Engineer: What surface of the target does this binder cover?

Analyst: It covers an exposed strand edge and the neighbouring helix of an HTH asnC-type domain-containing protein from Pseudomonadota. The 86-residue minibinder pairs its third strand with that edge and rests its first two strands against the helix. All structures and outcomes here are computed, not measured in an experiment.

Engineer: The target sequence is: MSISLDASDRKILNLIQQDATLTHQDIAEQTGVSATSVWRRIKNLEEVGVIRGQVALLEPKKIGMQVCALISLRLVRHGEDTRVEFEDFIASRPEVMECYAVVGNYDYMLVVMVPTVEDYEVFLSRHLLSHALVASSNSSFTLRRVKYTTAHSLNM

The starting binder is: SSKKEKKIYKAVVLKGESNGKEYRGVVVTDEDKEAVIGQVSTDPKIMPKGLGEAIAKAVQENNKEEESKEPEDVVREARKKFLEKN

Structure prediction before any mutation:
């Protein structure tokens, strides 16, 4: 079910996607929406799930994550039970930052971050390739993360 | 940029087997052990025997040059040269 966003909601969301530390008064001053209305709108957007939460974003290299790999996987077979089993396994792995189900030459594409190449090889051999459902993998190590953003533009 | 500090790269050649699936690869790291480019695959069309070693040799030779190439260019050229021989 889609959620309808009015102009005030869009102004508020455009601001808080950039800086979630803004107070309701700060937002009111920048949008022309009353502080009471800002509070009510944010609460509603949280309740309906438009705002999923707030988290700190870390710089991976500064916390020692020196390896970022994009992994394409093929499974040995397809089916509803296979999908649930494999995706539950992926959910259990903290090394996996993102996992996308795809159609084509591969079944899944993952973003994996670990501290070292040795850690990557352990993950690959002991956790990924050892999984009975995994038929093959191809990993590309990223050169640069040219662009990364969580902000959606909500212009009217 | 015009002039920059020369960087030394290392190539980590990987090969192994897990659950009957062979894999081969090469990952180039910088002085901070950051993985800057590489590939690991169970597909021998993507990572044939000998390719990782050829790339590692090219990275080592590039480190000896007074003005070294970027690692992505070294890897791209080494892969092309290897495939033309085979």
């Amino acid at each position: 079910m889609s959620i309808s966003l009015d102009a005030s909601d869009r102004k508020i969301l455009n601001l808080i996607q950039q800086d979630a530390t803004l107070t309701h008064q700060d937002i009111a001053e920048q949008t022309g929406v009353s502080a009471t209305s800002v509070w009510r709108r944010i609460k509603n957007l949280e309740e309906v799930g438009v705002i999923r939460g707030q988290v700190a974003l870390l710089e991976p290299k500064k916390i020692g994550m020196q390896v970022c790999a994009l992994i394409s996987l093929r499974l040995v077979r397809h089916g509803e039970d296979t999908r649930v089993e494999f995706e539950d396994f992926i959910a259990s792995r903290p090394e996996v930052m993102e996992c996308y189900a795809v159609v084509g030459n591969y079944d899944y594409m993952l973003v994996v971050m670990v501290p070292t190449v040795e850690d990557y090889e352990v993950f690959l051999s002991r956790h990924l390739l050892s999984h009975a459902l995994v038929a093959s993998s191809n990993s590309s190590f990223t050169l640069r993360r040219v662009k990364y953003t969580t902000a959606h533009s909500l212009n009217m | 940029s015009s002039k920059k500090e020369k960087k030394i790269y290392k190539a980590v050649v990987l090969k192994g087997e897990s659950n009957g699936k062979e894999y081969r690869g090469v990952v180039v790291t910088d002085e901070d052990k950051e993985a800057v480019i590489g590939q690991v695959s169970t597909d021998p069309k993507i990572m044939p025997k000998g390719l990782g070693e050829a790339i590692a040799k090219a990275v080592q030779e590039n480190n000896k040059e007074e003005e070294s190439k970027e690692p992505e260019d070294v890897v791209r050229e080494a892969r092309k040269k290897f495939l033309e021989k085979n």

What does S18A+V27F do?

Analyst: Binder Ser18, in the first strand, hydrogen-bonds to the backbone of target Ser125 and Ser130. Binder Val27, in the second, lies against target Val117 and Phe141. The design ranks worse than the start. Ala18 loses those hydrogen bonds, and although Phe27 keeps its partners, binder Val12 and Leu14 leave Val117. Either the missing hydroxyl or crowding by the ring could be responsible.

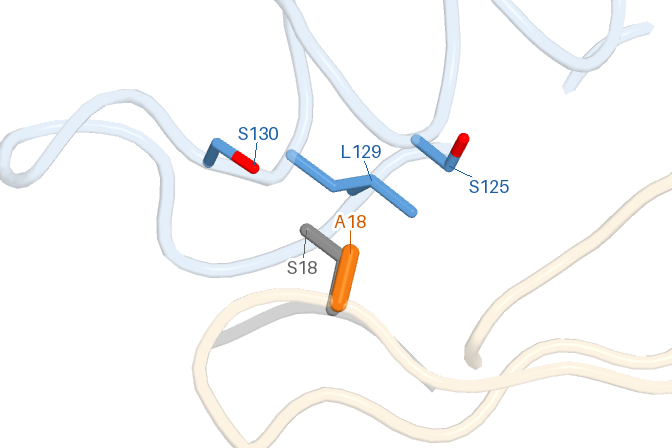
S18A is shown with the old side chain gray, the new one orange, and target Ser125, Leu129 and Ser130 blue. Dashes in these pictures mark polar contacts in a single prediction; the text counts only contacts that most of the models share.

Engineer: What about V27M+V40R?

Analyst: Binder Val27 and Val40 both touch target Phe141, and Val40, in the third strand, pairs its backbone with target Ser139. The design ranks far worse than the start. No reliable binding arrangement emerges. Forcing a long, charged arginine onto a hydrophobic patch is a plausible cause, though methionine may contribute.

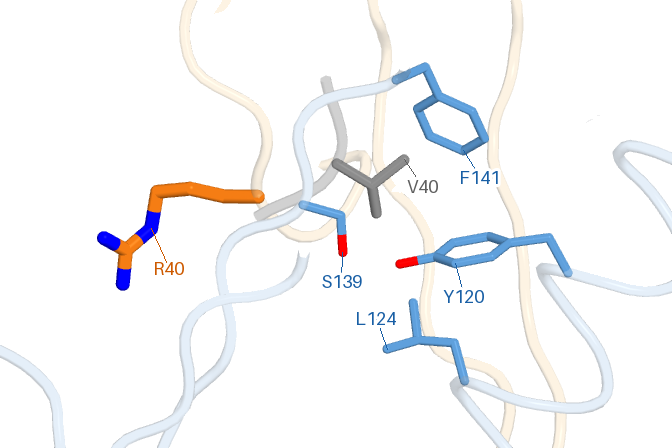
V40R is overlaid on the earlier pose beside target Tyr120, Leu124, Ser139 and Phe141.

Engineer: How does K10E fare?

Analyst: Binder Lys10, in the first strand, has no consistent contact with the target. The ranking is essentially unchanged. Glutamate finds no partner either, which probably explains why reversing the charge matters so little. The start remains the best design so far.

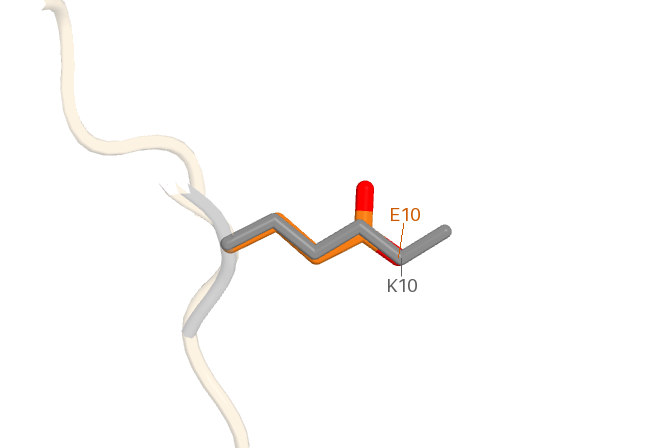
K10E is shown with no target residue near enough to draw.

Engineer: And G38M?

Analyst: Binder Gly38, in the third strand, forms a backbone hydrogen bond with target Phe141. The modelled interface deteriorates. Methionine keeps that bond and reaches target Val67, Ala69, Tyr120 and Phe141, but binder Val27 and Val40 lose contact with Phe141. The added side chain seems to displace existing packing.

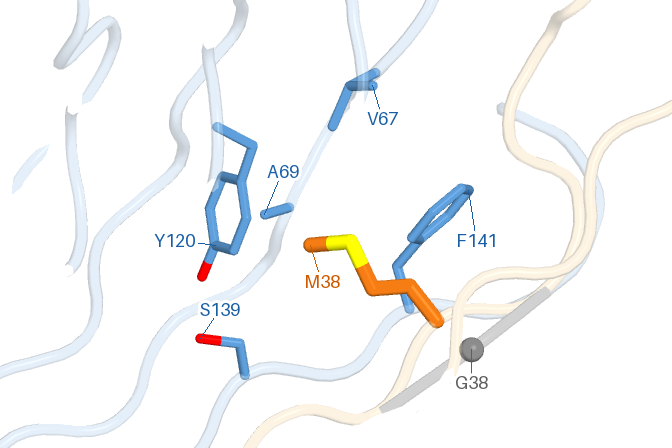
G38M is shown among target Val67, Ala69, Tyr120, Ser139 and Phe141.

Engineer: What happens with I37A+I46T?

Analyst: Binder Ile37, in the third strand, only grazes target Phe141, while Ile46, in a binder loop, rests on target Asn138. This design ranks better and becomes the best design so far, so both mutations carry forward. Ala37 still grazes Phe141, and Thr46 hardly reaches Asn138. The contacts don't explain the gain, and neither mutation can be credited alone.

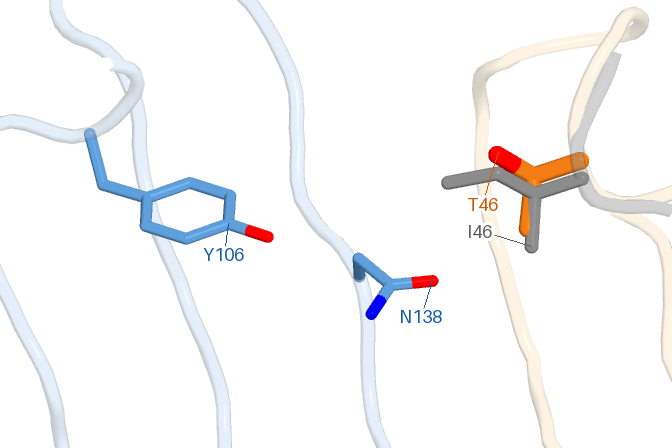
I46T is shown near target Tyr106 and Asn138.

Engineer: On that background, what does D32L do?

Analyst: Binder Asp32 sits in a loop, its backbone hydrogen-bonded to target Gln66. The design ranks far worse. The binder can no longer be placed with confidence. Aspartate often supports turns and suits exposed positions, so leucine may unsettle the loop.

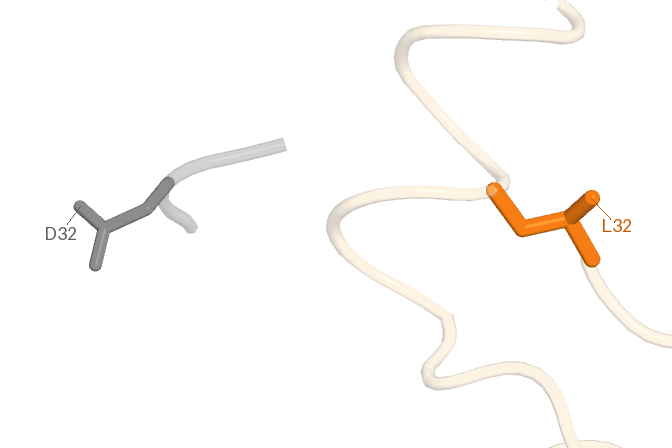
D32L is overlaid on the earlier pose, with no target residue near enough to draw.

Engineer: How about K21E+V40A?

Analyst: Binder Lys21, in the second strand, hydrogen-bonds to the backbone of target Leu129, His131 and Val134. Binder Val40 sits against target Tyr120 and Phe141. This ranks far worse than the best design so far, with no dependable model of the complex. Glutamate cannot donate hydrogen bonds to backbone carbonyls as lysine does, and alanine fills less space than valine, so either could be at fault.

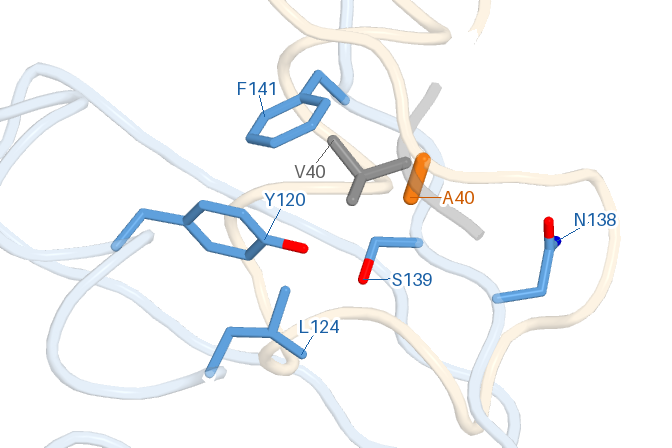
V40A is overlaid on the earlier pose beside target Tyr120, Leu124, Ser139 and Phe141.

Engineer: What comes of N19Q?

Analyst: Binder Asn19, in the loop between the first two strands, touches target Ser130. The design ranks about the same, and the mutation is not kept. Glutamine makes the same contact, suggesting that either amide fits.

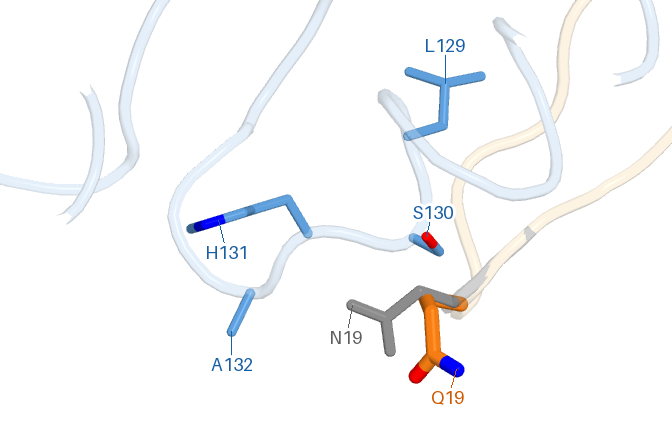
N19Q is shown beside target Leu129, Ser130, His131 and Ala132.

Engineer: And K33G?

Analyst: Binder Lys33, a loop residue, only brushes target Gln66. The modelled interface improves, and K33G joins I37A+I46T in the best design so far. Glycine has equally little contact, so the reason is probably indirect. It may let the loop turn more easily, or remove an unhelpful positive charge.

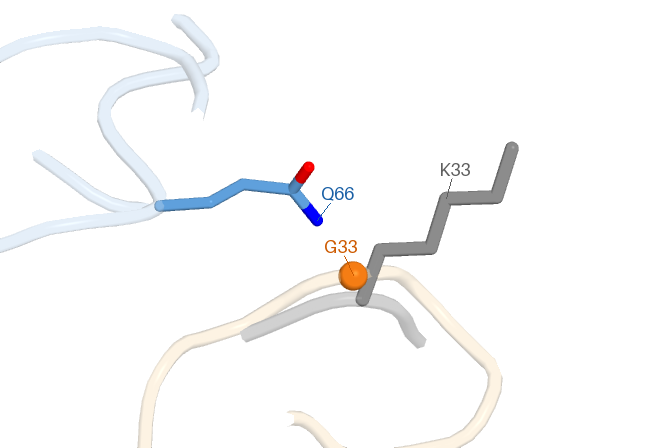
K33G is shown near target Gln66.

Engineer: What does G33N do at that same position?

Analyst: Binder Gly33 scarcely meets target Gln66. The ranking holds level, so glycine stays. Asparagine also just skims Gln66, while binder Ala35 gains contact with target Phe141. Glycine and asparagine are both uncharged and comfortable in tight turns, which fits either explanation.

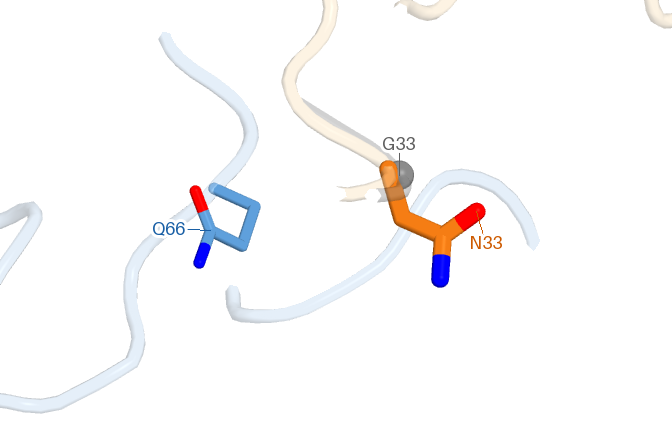
G33N is shown near target Gln66.

Engineer: How does V40H+S41Q compare?

Analyst: Binder Val40 contacts target Tyr120 and Phe141, and its strand neighbour Ser41 hydrogen-bonds to target Asn138. The modelled interface deteriorates sharply. His40 hydrogen-bonds to target Tyr120, Ser137 and Ser139 but leaves Phe141. Gln41 touches Asn138 without a hydrogen bond, and binder Gln39 loses its bond there too. The new polar contacts apparently cannot replace what is lost, though the two mutations' effects can't be separated.

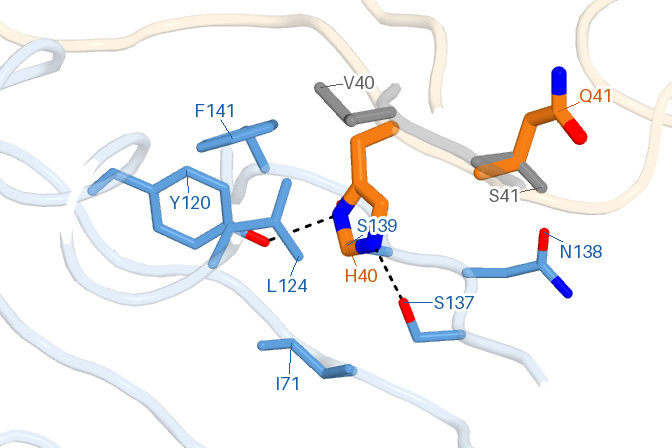
V40H+S41Q is shown with target Tyr120, Ser137, Asn138, Ser139 and Phe141.

Engineer: What about V27M+A35P?

Analyst: Binder Val27 lies against target Val117 and Phe141. Ala35, in a binder loop, pairs its backbone with target Gln66 and touches target Val67. The design ranks far worse. Met27 adds contact with Val67, but the Gln66 pairing disappears, as does the bond between binder Gly38 and Phe141. Proline lacks an amide hydrogen and restricts the backbone, so it may disrupt the pairing, although methionine could share the blame.

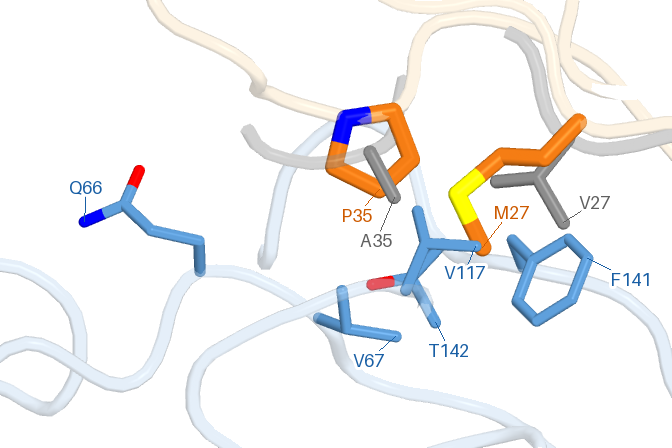
V27M+A35P is shown with target Gln66, Val67, Val117 and Phe141.

Engineer: And A37F+V40L?

Analyst: Binder Ala37 lightly touches target Phe141 and Thr142, while binder Val40 meets target Tyr120 and Phe141. Against the best design so far, this ranks far worse. Phe37 makes little contact. Leu40 keeps valine's partners and adds target Leu124, but binder Val12, Leu14 and Ala35 lose target Val117, Tyr120 and Val67, respectively. Extra bulk at either position may shift the sheet away from the target.

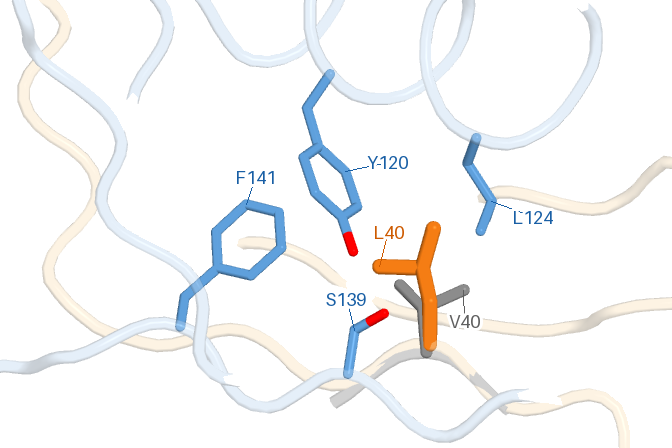
V40L is shown among target Tyr120, Leu124, Ser139 and Phe141.

Engineer: What happens with Y23R+D32L?

Analyst: Binder Tyr23, in the second strand, hydrogen-bonds to target Glu121 and covers Leu124, Ser125 and Leu129 on the same helical surface. Binder Asp32 has its backbone bond to target Gln66. The modelled interface deteriorates greatly. Arg23 forms a salt bridge with Glu121 but leaves Ser125. Leu32 keeps its backbone bond, while binder Ser18 and Gly38 lose their bonds to target Ser130 and Phe141, respectively. Arginine may cover the helix less well than a ring, but D32L is damaging alone and could account for the result.

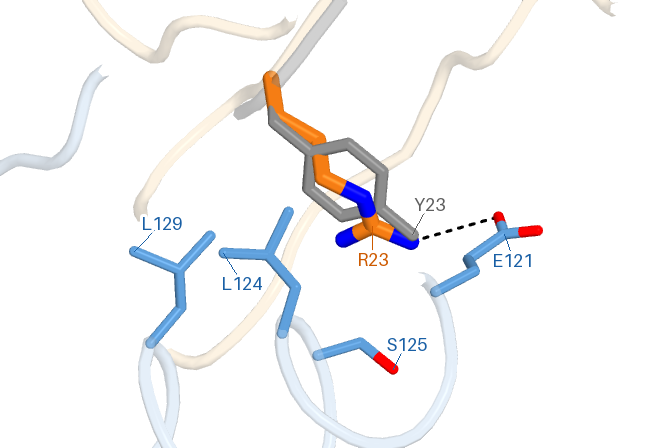
Y23R is shown against target Glu121, Leu124, Ser125 and Leu129.

Engineer: How does E34Q+T42Q fare?

Analyst: Both sit in binder loops. Glu34 forms a salt bridge with target Lys61, and Thr42 touches target Leu129 and bonds to the backbone of target Ser137 through both backbone and side chain. The design ranks worse. Gln34 trades the salt bridge for a hydrogen bond, while Gln42 keeps a side-chain bond to Ser137 but loses the backbone pairing. Binder Asp32 also loses its bond to target Gln66. Weaker charge attraction or a frayed strand end could explain it.

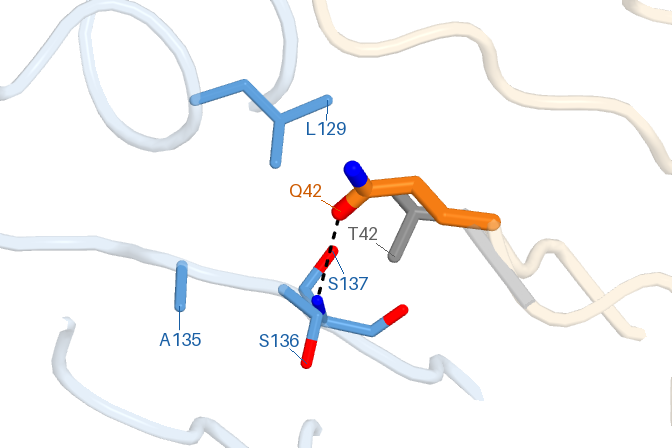
T42Q is shown beside target Leu129, Ala135, Ser136 and Ser137.

Engineer: Which design is best overall?

Analyst: The one carrying K33G+I37A+I46T. It ranks far better than the start, and its interface is predicted with confidence.

Its sequence is: SSKKEKKIYKAVVLKGESNGKEYRGVVVTDEDGEAVAGQVSTDPKTMPKGLGEAIAKAVQENNKEEESKEPEDVVREARKKFLEKN

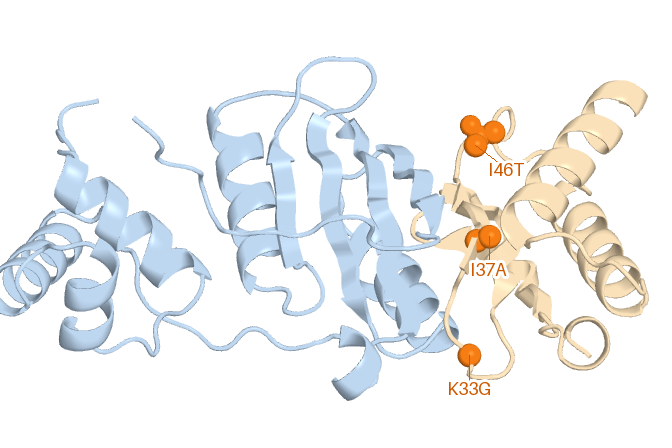
The final complex is shown with the target pale blue, the binder pale orange, and the side chains changed by K33G+I37A+I46T as orange spheres.

Engineer: So what does this target want from a binder?

Analyst: The predictions favor intact backbone pairing from binder Ala35, Gly38, Val40 and Thr42 to target Gln66, Phe141, Ser139 and Ser137, respectively. Around Phe141 they favor compact hydrophobic side chains at binder positions 27 and 40, with glycine leaving room at 38. Along the target helix and the loop after it, the best design keeps hydrogen-bond donors at binder Ser18 and Lys21 and an aromatic ring at Tyr23. Binder Glu34 supplies a negative charge opposite target Lys61.

The predicted gains come at positions with little contact, from smaller residues at binder position 33 and at 37 and 46 together. The predictions argue against leucine at 32 and methionine at 38. They also disfavor proline at 35, extra bulk at 27 and replacing Val40, though that evidence comes only from paired mutations. Throughout, they favor preserving the existing fit over adding contacts that disturb it.